# Substitutions in an antibody Fv modelled against a Vibrio needle protein co-chaperone

The target was an EscE/YscE/SsaE family type III secretion system needle protein co-chaperone from Vibrio.

Target sequence: MSNTNKFDELIKDQENWISQLSNSLSNLKKYKSGELSCSEEHFNRIKQEHHNLAKAVSAISERINNVR

Starting Fv, numbered sequentially along each chain: VH: QVQLVQSGAEVKKPGASVKVSCKASGYTFDYLAVSWVRQAPGQGIEWMGWINSLIDETNYAQKVQGRVTMTTDRSTSTAYMDLRSLRSDDTAVYYCARINLREVTSLSAGGGMDVWGQGTTVTVSS VL: DVVMTQSPLSLPVTLGQPASISCRSSQSLLDDNGNNNLNWFQQRPGQSPRRLIYKASNRSSGVPDRFSGSGSGTDFTLKISRVEAEDVGFYYCMQSYHSPGTFGGGTKVEIK

Folding the sequences together gives this model.
């Protein structure tokens, strides 16, 4: 895979993870406002998922930084 | 073509440990996400856990918590499952299966398991 | 743990006829993004499982279009529109939304 292809794939991955992180934040806002309701277990899972999505964005950012 | 190739069959005595390897080939990513399951003779499929090297997270089934360690070696694209303090009811075929991170919409939900290893038979007998 | 209940446990089928397998989850598999995190796997005799369906209704690459999945929330169905001899084996549903992931007990499909 060429360096151009590696970069394009990393950008595609980052677009996916940022989109998912944004959606996750939107849902957190809806639970806080009461627009959506959920169990404590579900809310904890949503918070953990948000944390993991941030880690994925960070991991892809590091790889983008290393492309020559 | 994406493949998962597992280590060979093992025969162990109760109390021993086994470490099964799962080498991924045919893709260019330097991270690996893998689920481990097992299937006892004549029985269904039991989930054991997963490891995701993109986010450095693991998750183990409660039944094996404390006896299992899952790791990856990113440089060789290999995942490992180390099961300790073996009992006769650990006799099973052990499978690794890829979690395709490009298909998932949630990192905690899993999904995927789109490519499976050939299986590793572990027999625990005295 | 989320319990996955398949029915029937044994499904004798006639070649060329439709077949249907039910899978029910003790908790909803619908995530906040509208995806149903239910997967279907086929295990032919002596082989590793292979994925047929993911996210309840999406066929995996290389899976014939005679296989289809449907359902939402807690109630899901795998259908084979015309059973072929190669479809003999075990079928498992699996939820991948709640931790830990859990499998149904399996459905044995055999030609009668």
């Amino acid at each position: 895979m060429s360096n151009t292809n590696k970069f394009d794939e990393l950008i595609k991955d980052q677009e996916n993870w940022i989109s998912q992180l944004s959606n996750s934040l939107s849902n957190l806002k809806k639970y806080k406002s009461g627009e959506l309701s959920c169990s404590e277990e579900h809310f904890n899972r949503i918070k953990q998922e948000h944390h993991n999505l941030a880690k994925a964005v960070s991991a892809i950012s590091e790889r983008i930084n290393n492309v020559r | 073509q994406v493949q998962l190739v597992q280590s060979g069959a093992e025969v162990k005595k109760p109390g021993a440990s086994v470490k099964v390897s799962c080498k991924a080939s045919g893709y260019t990513f330097d991270y690996l996400a893998v689920s481990w399951v097992r299937q006892a003779p004549g029985q269904g499929i039991e989930w054991m856990g997963w490891i995701n090297s993109l986010i450095d997270e693991t998750n183990y089934a409660q039944k094996v918590q404390g006896r299992v360690t899952m790791t990856t070696d990113r440089s060789t694209s290999t995942a490992y499952m180390d099961l300790r303090s073996l009992r006769s009811d650990d006799t099973a075929v052990y499978y690794c299966a890829r979690i395709n991170l490009r298909e998932v919409t949630s990192l905690s939900a899993g999904g995927g398991m789109d490519v499976w290893g050939q299986g590793t038979t572990v027999t625990v007998s005295s | 743990d989320v319990v996955m209940t398949q029915s029937p446990l044994s499904l004798p089928v006639t070649l060329g006829q439709p077949a249907s397998i039910s899978c029910r989850s003790s908790q909803s598999l619908l995530d906040d993004n509208g995806n149903n995190n239910l997967n279907w796997f086929q295990q032919r005799p002596g082989q590793s499982p292979r994925r047929l369906i993911y996210k309840a209704s999406n066929r995996s690459s290389g899976v014939p279009d005679r296989f289809s999945g449907s359902g939402s929330g807690t109630d899901f169905t795998l259908k084979i529109s015309r059973v072929e001899a190669e479809d003999v084996g075990f079928y498992y549903c699996m939820q991948s939304y709640h931790s830990p992931g859990t499998f149904g007990g399996g459905t044995k499909v055999e030609i009668k």

All structures and binding effects described here were computed, and only experiments could confirm them.

## CDR-H2 and CDR-L3

Trial 1 put threonine in place of VH Glu57, and the variant's predicted affinity for the target was maintained. Glu57 had formed a salt bridge with target Lys55, whereas the shorter, uncharged threonine only grazed that residue. Elsewhere, VH Thr28 lost contact with target Met1. The salt bridge therefore appeared dispensable, as charge pairs exposed to water often are. The starting design remained the template, the best design so far and the basis for the next trial.

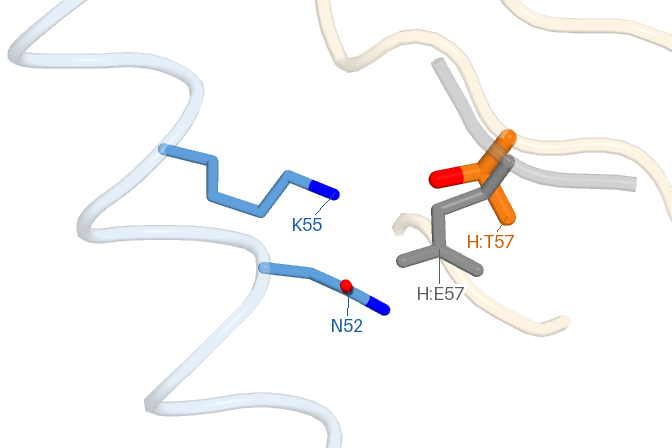
Threonine in place of VH Glu57 near target Asn52 and Lys55, with the old side chain in gray, the new one in orange and target residues in blue. Here and below, any dashes link polar atoms that lie close in one sampled model; some don't hold up in repeat predictions, and the text doesn't count them.

In trial 2, phenylalanine in place of VL Tyr97 was expected to leave affinity intact. The tyrosine had both lain against target Arg45 and hydrogen-bonded to it. Phenylalanine, which has the same ring without the hydroxyl, kept the packing and lost the hydrogen bond, suggesting that the bond contributed little. Tyr97 was retained.

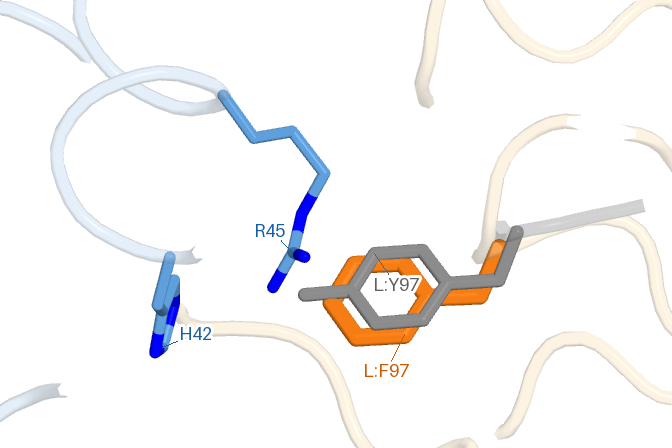
Phenylalanine in place of VL Tyr97, with target His42 and Arg45.

Trial 3, with histidine in place of VL Tyr97, was annotated as affinity-neutral in the predictions. The smaller, more polar ring made no lasting contact with the target, giving up the packing against Arg45 as well as the hydrogen bond. Taken with the phenylalanine result, this implied that the design depended little on either interaction. The template was unchanged.

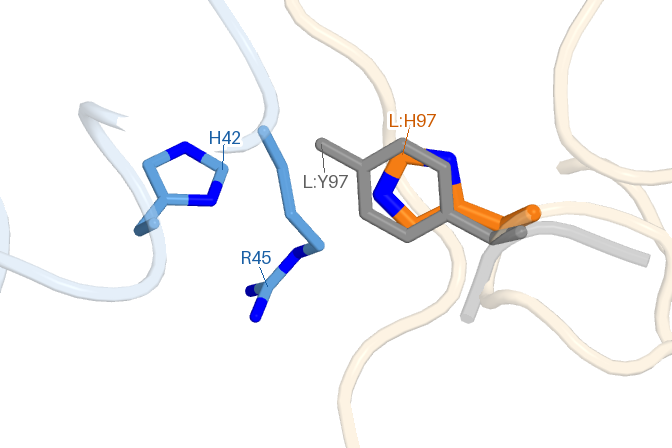
Histidine in place of VL Tyr97, with target His42 and Arg45.

With serine in place of VH Ile55 in trial 4, predicted affinity decreased sharply. Isoleucine had rested against target Asn52, Lys55 and Ala56, and its backbone had hydrogen-bonded to Lys55. The serine variant could not be placed on the target with confidence, so its contacts were unknown. A small polar side chain plausibly failed to cover the helical surface that the branched, nonpolar isoleucine had buried. The substitution was discarded.

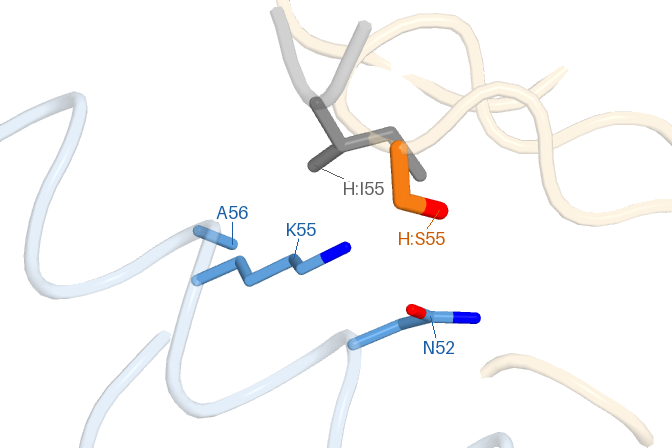
Serine in place of VH Ile55, with target Asn52, Lys55 and Ala56.

In trial 5, leucine in place of VH Asp56 was expected to leave affinity much as it was. Neither residue engaged the target consistently, which probably explained why exchanging an acid for a hydrophobic side chain mattered so little. A hydrogen bond appeared between VH Ser108 and target Asn52, without evident benefit. Asp56 stayed in the template.

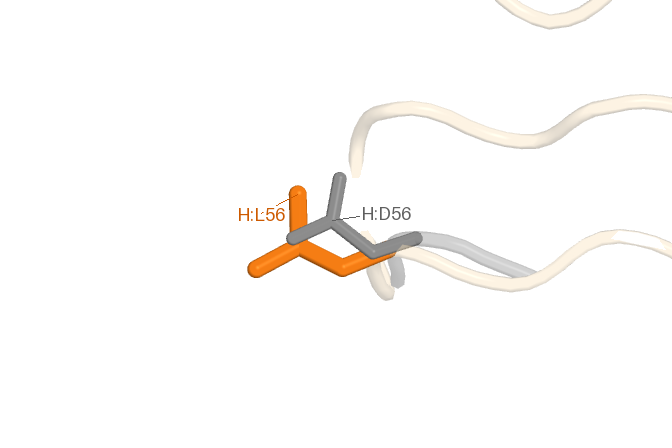
Leucine in place of VH Asp56, with no target residue near enough to be drawn.

## CDR-H3 and CDR-H2

Trial 6 introduced glycine in place of VH Ala109, which was predicted to be affinity-enhancing. Neither residue made a stable contact with the target, so the contacts did not explain the gain. Glycine can adopt backbone angles unfavorable to alanine and may have let neighboring CDR-H3 residues settle more comfortably. This variant became the template.

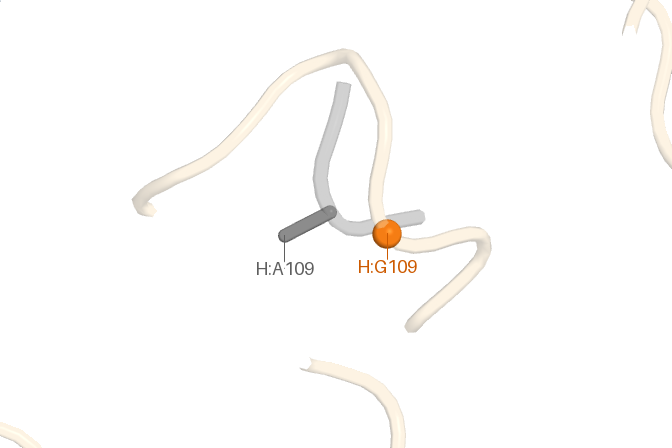
Glycine in place of VH Ala109, with no target residue within drawing range.

Trial 7 placed phenylalanine at the site of VH Ile55, and the variant's computed affinity decreased. The ring kept contact with target Asn52 and Ala56 and reached Trp17, while the backbone hydrogen bond to Lys55 survived. However, packing against Lys55 was lost, VH Leu54 parted from target Ile60, and VH Phe29 lost the contacts it had in this template with target Glu9 and Leu10. Given the serine result, the site appeared to need a nonpolar side chain of moderate size, with a bulky ring disturbing its neighbors. Ile55 was kept.

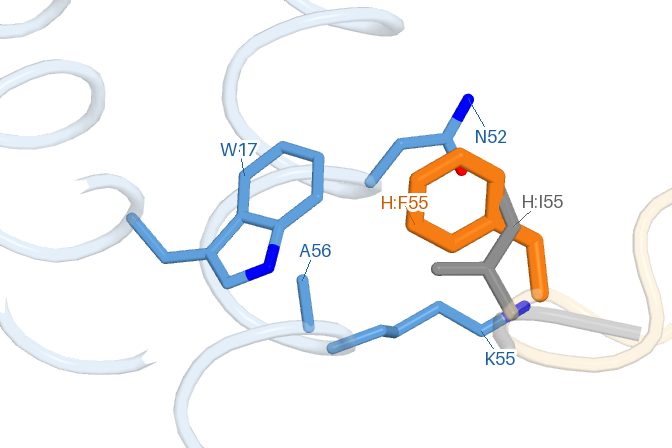
Phenylalanine in place of VH Ile55, with target Trp17, Asn52, Lys55 and Ala56.

In trial 8, isoleucine in place of VH Ser108 was expected to raise affinity. Serine had only brushed target Arg45 and Glu49, whereas isoleucine packed against both and against Gln48. Although these target residues are charged or polar at their tips, their side chains have hydrocarbon stems on which a nonpolar group can rest. Covering that surface probably accounted for the improvement. Ile108 joined Gly109 in the template.

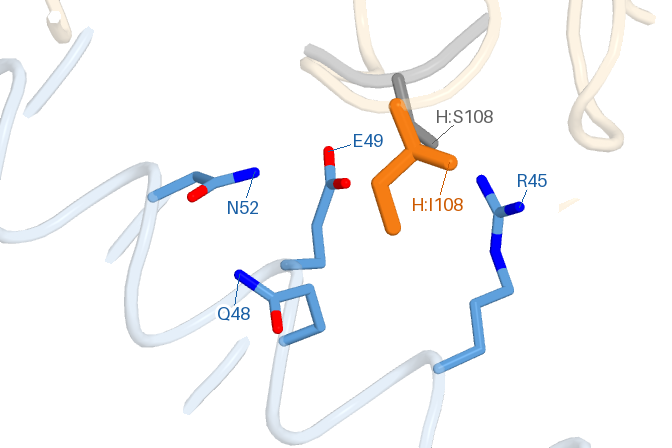
Isoleucine in place of VH Ser108, with target Arg45, Gln48, Glu49 and Asn52.

The predicted effect of trial 9, tyrosine in place of VH Leu54, was strongly affinity-reducing. Leucine had nestled against target Trp17, Ala56 and Ala59. Tyrosine touched Trp17 and Ile60 but left both alanines. In CDR-H3, VH Leu107 also lost its packing against target Asn52 and Leu53 and its backbone hydrogen bond to Glu49. A new contact between VL Asp32 and target Tyr31 did not compensate. The small alanines presumably allowed a close approach that suited leucine, while the long, rigid phenol shifted the fit across several loops. The template kept Leu54.

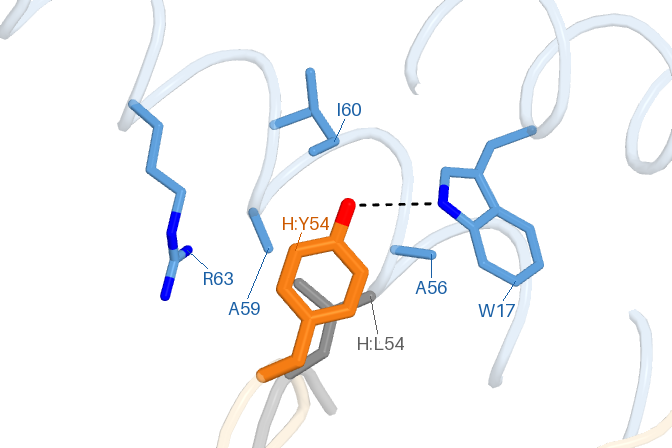
Tyrosine in place of VH Leu54, with target Trp17, Ala56, Ala59, Ile60 and Arg63.

With phenylalanine in place of VH Leu101 in trial 10, modelled affinity decreased. Both side chains lay against target Trp17. The variant added a backbone hydrogen bond from position 101 to target Asn16, and VH Arg102 came to rest on target Lys12. However, VH Ile108 lost contact with target Gln48, and VL Asp32 with target Asn27. The larger ring may have repositioned the loop at a cost that outweighed the local gains, and it was not carried forward.

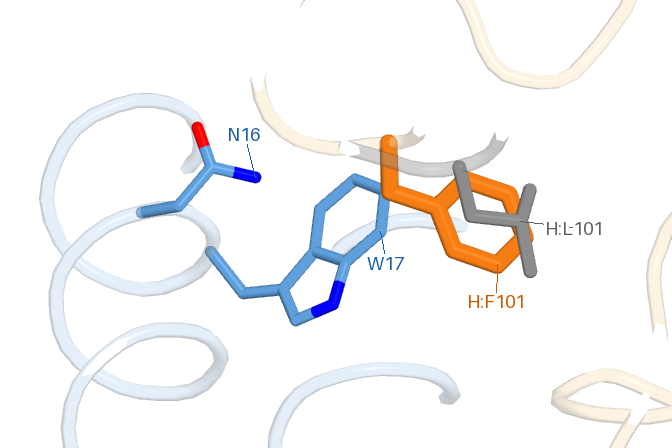
Phenylalanine in place of VH Leu101, with target Asn16 and Trp17.

## CDR-L1 and CDR-L3

In trial 11, serine in place of VL Asp32 was expected to lower affinity greatly. In the template, the aspartate had packed against target Asn27 and hydrogen-bonded to His42. Serine formed a hydrogen bond with Asn27 but none with His42, and VH Tyr31 lost its packing against target Arg63. The carboxylate's reach and negative charge may have suited the histidine in a way that a short hydroxyl side chain could not. Asp32 was retained.

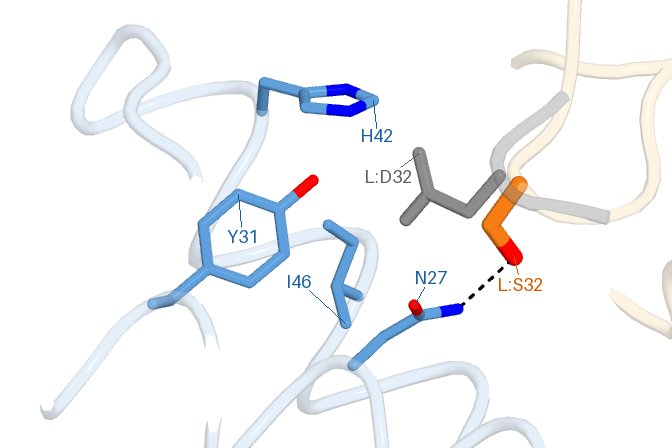
Serine in place of VL Asp32, with target Asn27, Tyr31, His42 and Ile46.

Trial 12, with histidine in place of VL Gly101, was computed to be affinity-enhancing. Neither residue touched the target persistently. The variant also lacked the template's hydrogen bond from VH Ser106 to target Arg45 and its contact between VL Asp32 and target Asn27, so the contacts offered no explanation for the gain. An indirect effect on the shape of CDR-L3 or its fit against VH was possible. His101 was adopted into the template.

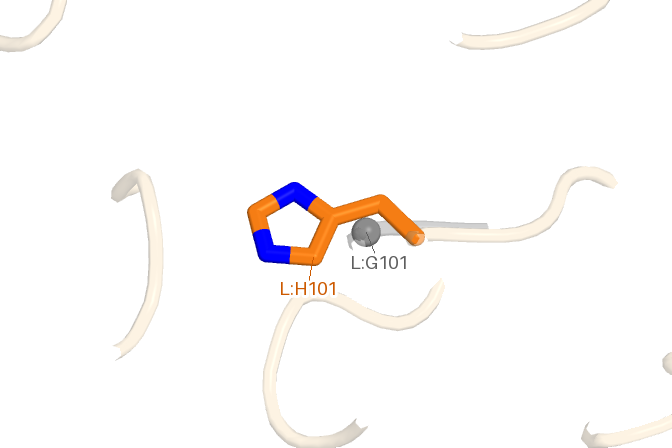
Histidine in place of VL Gly101, with no target residue close enough to show.

## CDR-H1 and CDR-H3

Trial 13 put tyrosine in place of VH Phe29, and predicted affinity was maintained. Phenylalanine had leaned against target Glu9, while tyrosine made no lasting target contact. That packing therefore seemed to be of minor importance. The template kept Phe29.

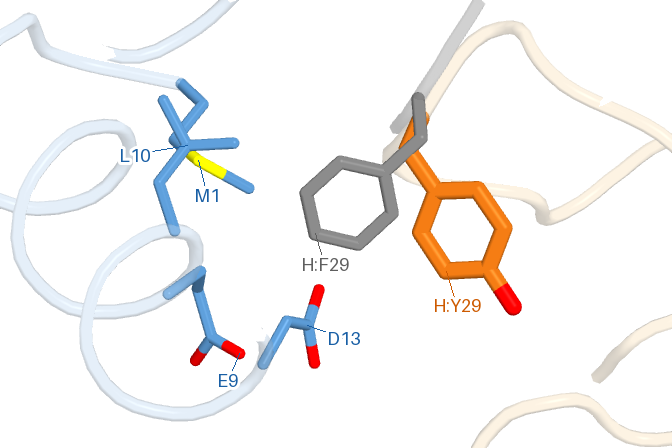
Tyrosine in place of VH Phe29, with target Met1, Glu9, Leu10 and Asp13.

In trial 14, phenylalanine in place of VH Leu107 was expected to lower affinity. Leucine had packed against target Trp17, Asn52 and Leu53, with its backbone hydrogen-bonded to Glu49 and Asn52. Phenylalanine preserved that packing and extended it to Ala56, but the backbone bond to Asn52 was lost. VH Arg102 also lay close to the similarly charged target Lys12. The extra bulk may have nudged the loop out of its preferred position, costing more than the added packing returned. The substitution was not kept.

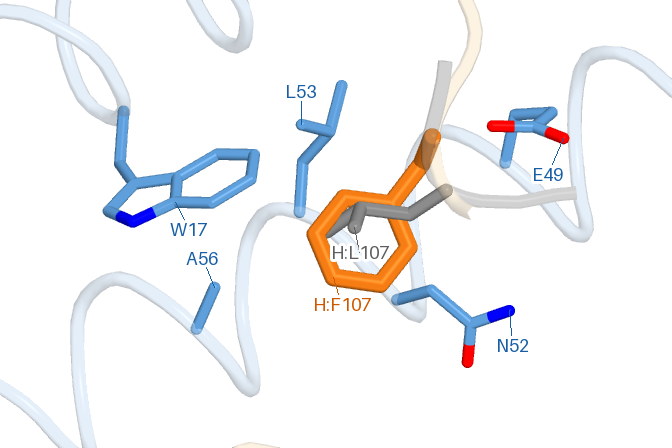
Phenylalanine in place of VH Leu107, with target Trp17, Glu49, Asn52, Leu53 and Ala56.

Trial 15, with glutamate in place of VH Ser106, was annotated as affinity-neutral by computation. Serine had hydrogen-bonded to target Glu49, whereas glutamate formed a salt bridge with Arg45. Nearby, VH Ile108 gained a backbone hydrogen bond to Glu49, and VH Leu107 lost its backbone bond to Asn52. These exchanges appeared to cancel, and Ser106 remained.

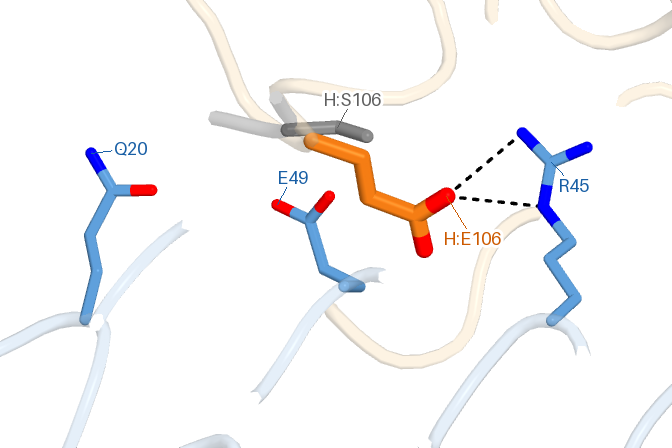
Glutamate in place of VH Ser106, with target Gln20, Arg45 and Glu49.

## The complete interface

The best design was the template established in trial 12. It carried isoleucine in place of VH Ser108, glycine in place of VH Ala109 and histidine in place of VL Gly101. It was predicted to bind far better than the starting Fv, although its modelled interface was only moderately certain.

Final Fv: VH: QVQLVQSGAEVKKPGASVKVSCKASGYTFDYLAVSWVRQAPGQGIEWMGWINSLIDETNYAQKVQGRVTMTTDRSTSTAYMDLRSLRSDDTAVYYCARINLREVTSLIGGGGMDVWGQGTTVTVSS VL: DVVMTQSPLSLPVTLGQPASISCRSSQSLLDDNGNNNLNWFQQRPGQSPRRLIYKASNRSSGVPDRFSGSGSGTDFTLKISRVEAEDVGFYYCMQSYHSPHTFGGGTKVEIK

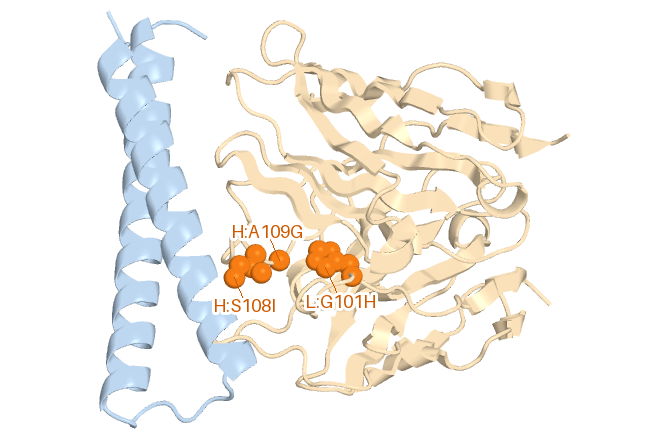
The final complex, with the target in pale blue, the Fv in pale orange and the side chains that differ from the start shown as orange spheres.

The predictions favored medium-sized aliphatic side chains on the target's helical face. VH Leu54, Ile55 and Leu107 together covered target Trp17, Asn52, Leu53, Lys55, Ala56, Ala59 and Ile60, and VH Ile108 extended this coverage over Arg45, Gln48 and Glu49. Leucine was also preferred to phenylalanine at VH 101, although it made no steady target contact in the final model. Away from direct contact, the predictions favored glycine at VH 109 and histidine at VL 101, for reasons that remained uncertain.

Among polar residues, the clearest preference was for aspartate at VL 32, facing target His42. The final model also paired VH Arg102 with target Glu9 and Asp13, VH Tyr31 with Asp13, and VH Asp30 with Arg63, but these positions were not varied. VH 29, 56, 57 and 106 and VL 97 tolerated the replacements tried.

The changes to avoid, according to the predictions, were serine at VH 55 or VL 32 and aromatic rings at VH 54, 55, 101 or 107. Each of those rings found a new contact with the target, yet each was accompanied by lost interactions and lower computed affinity.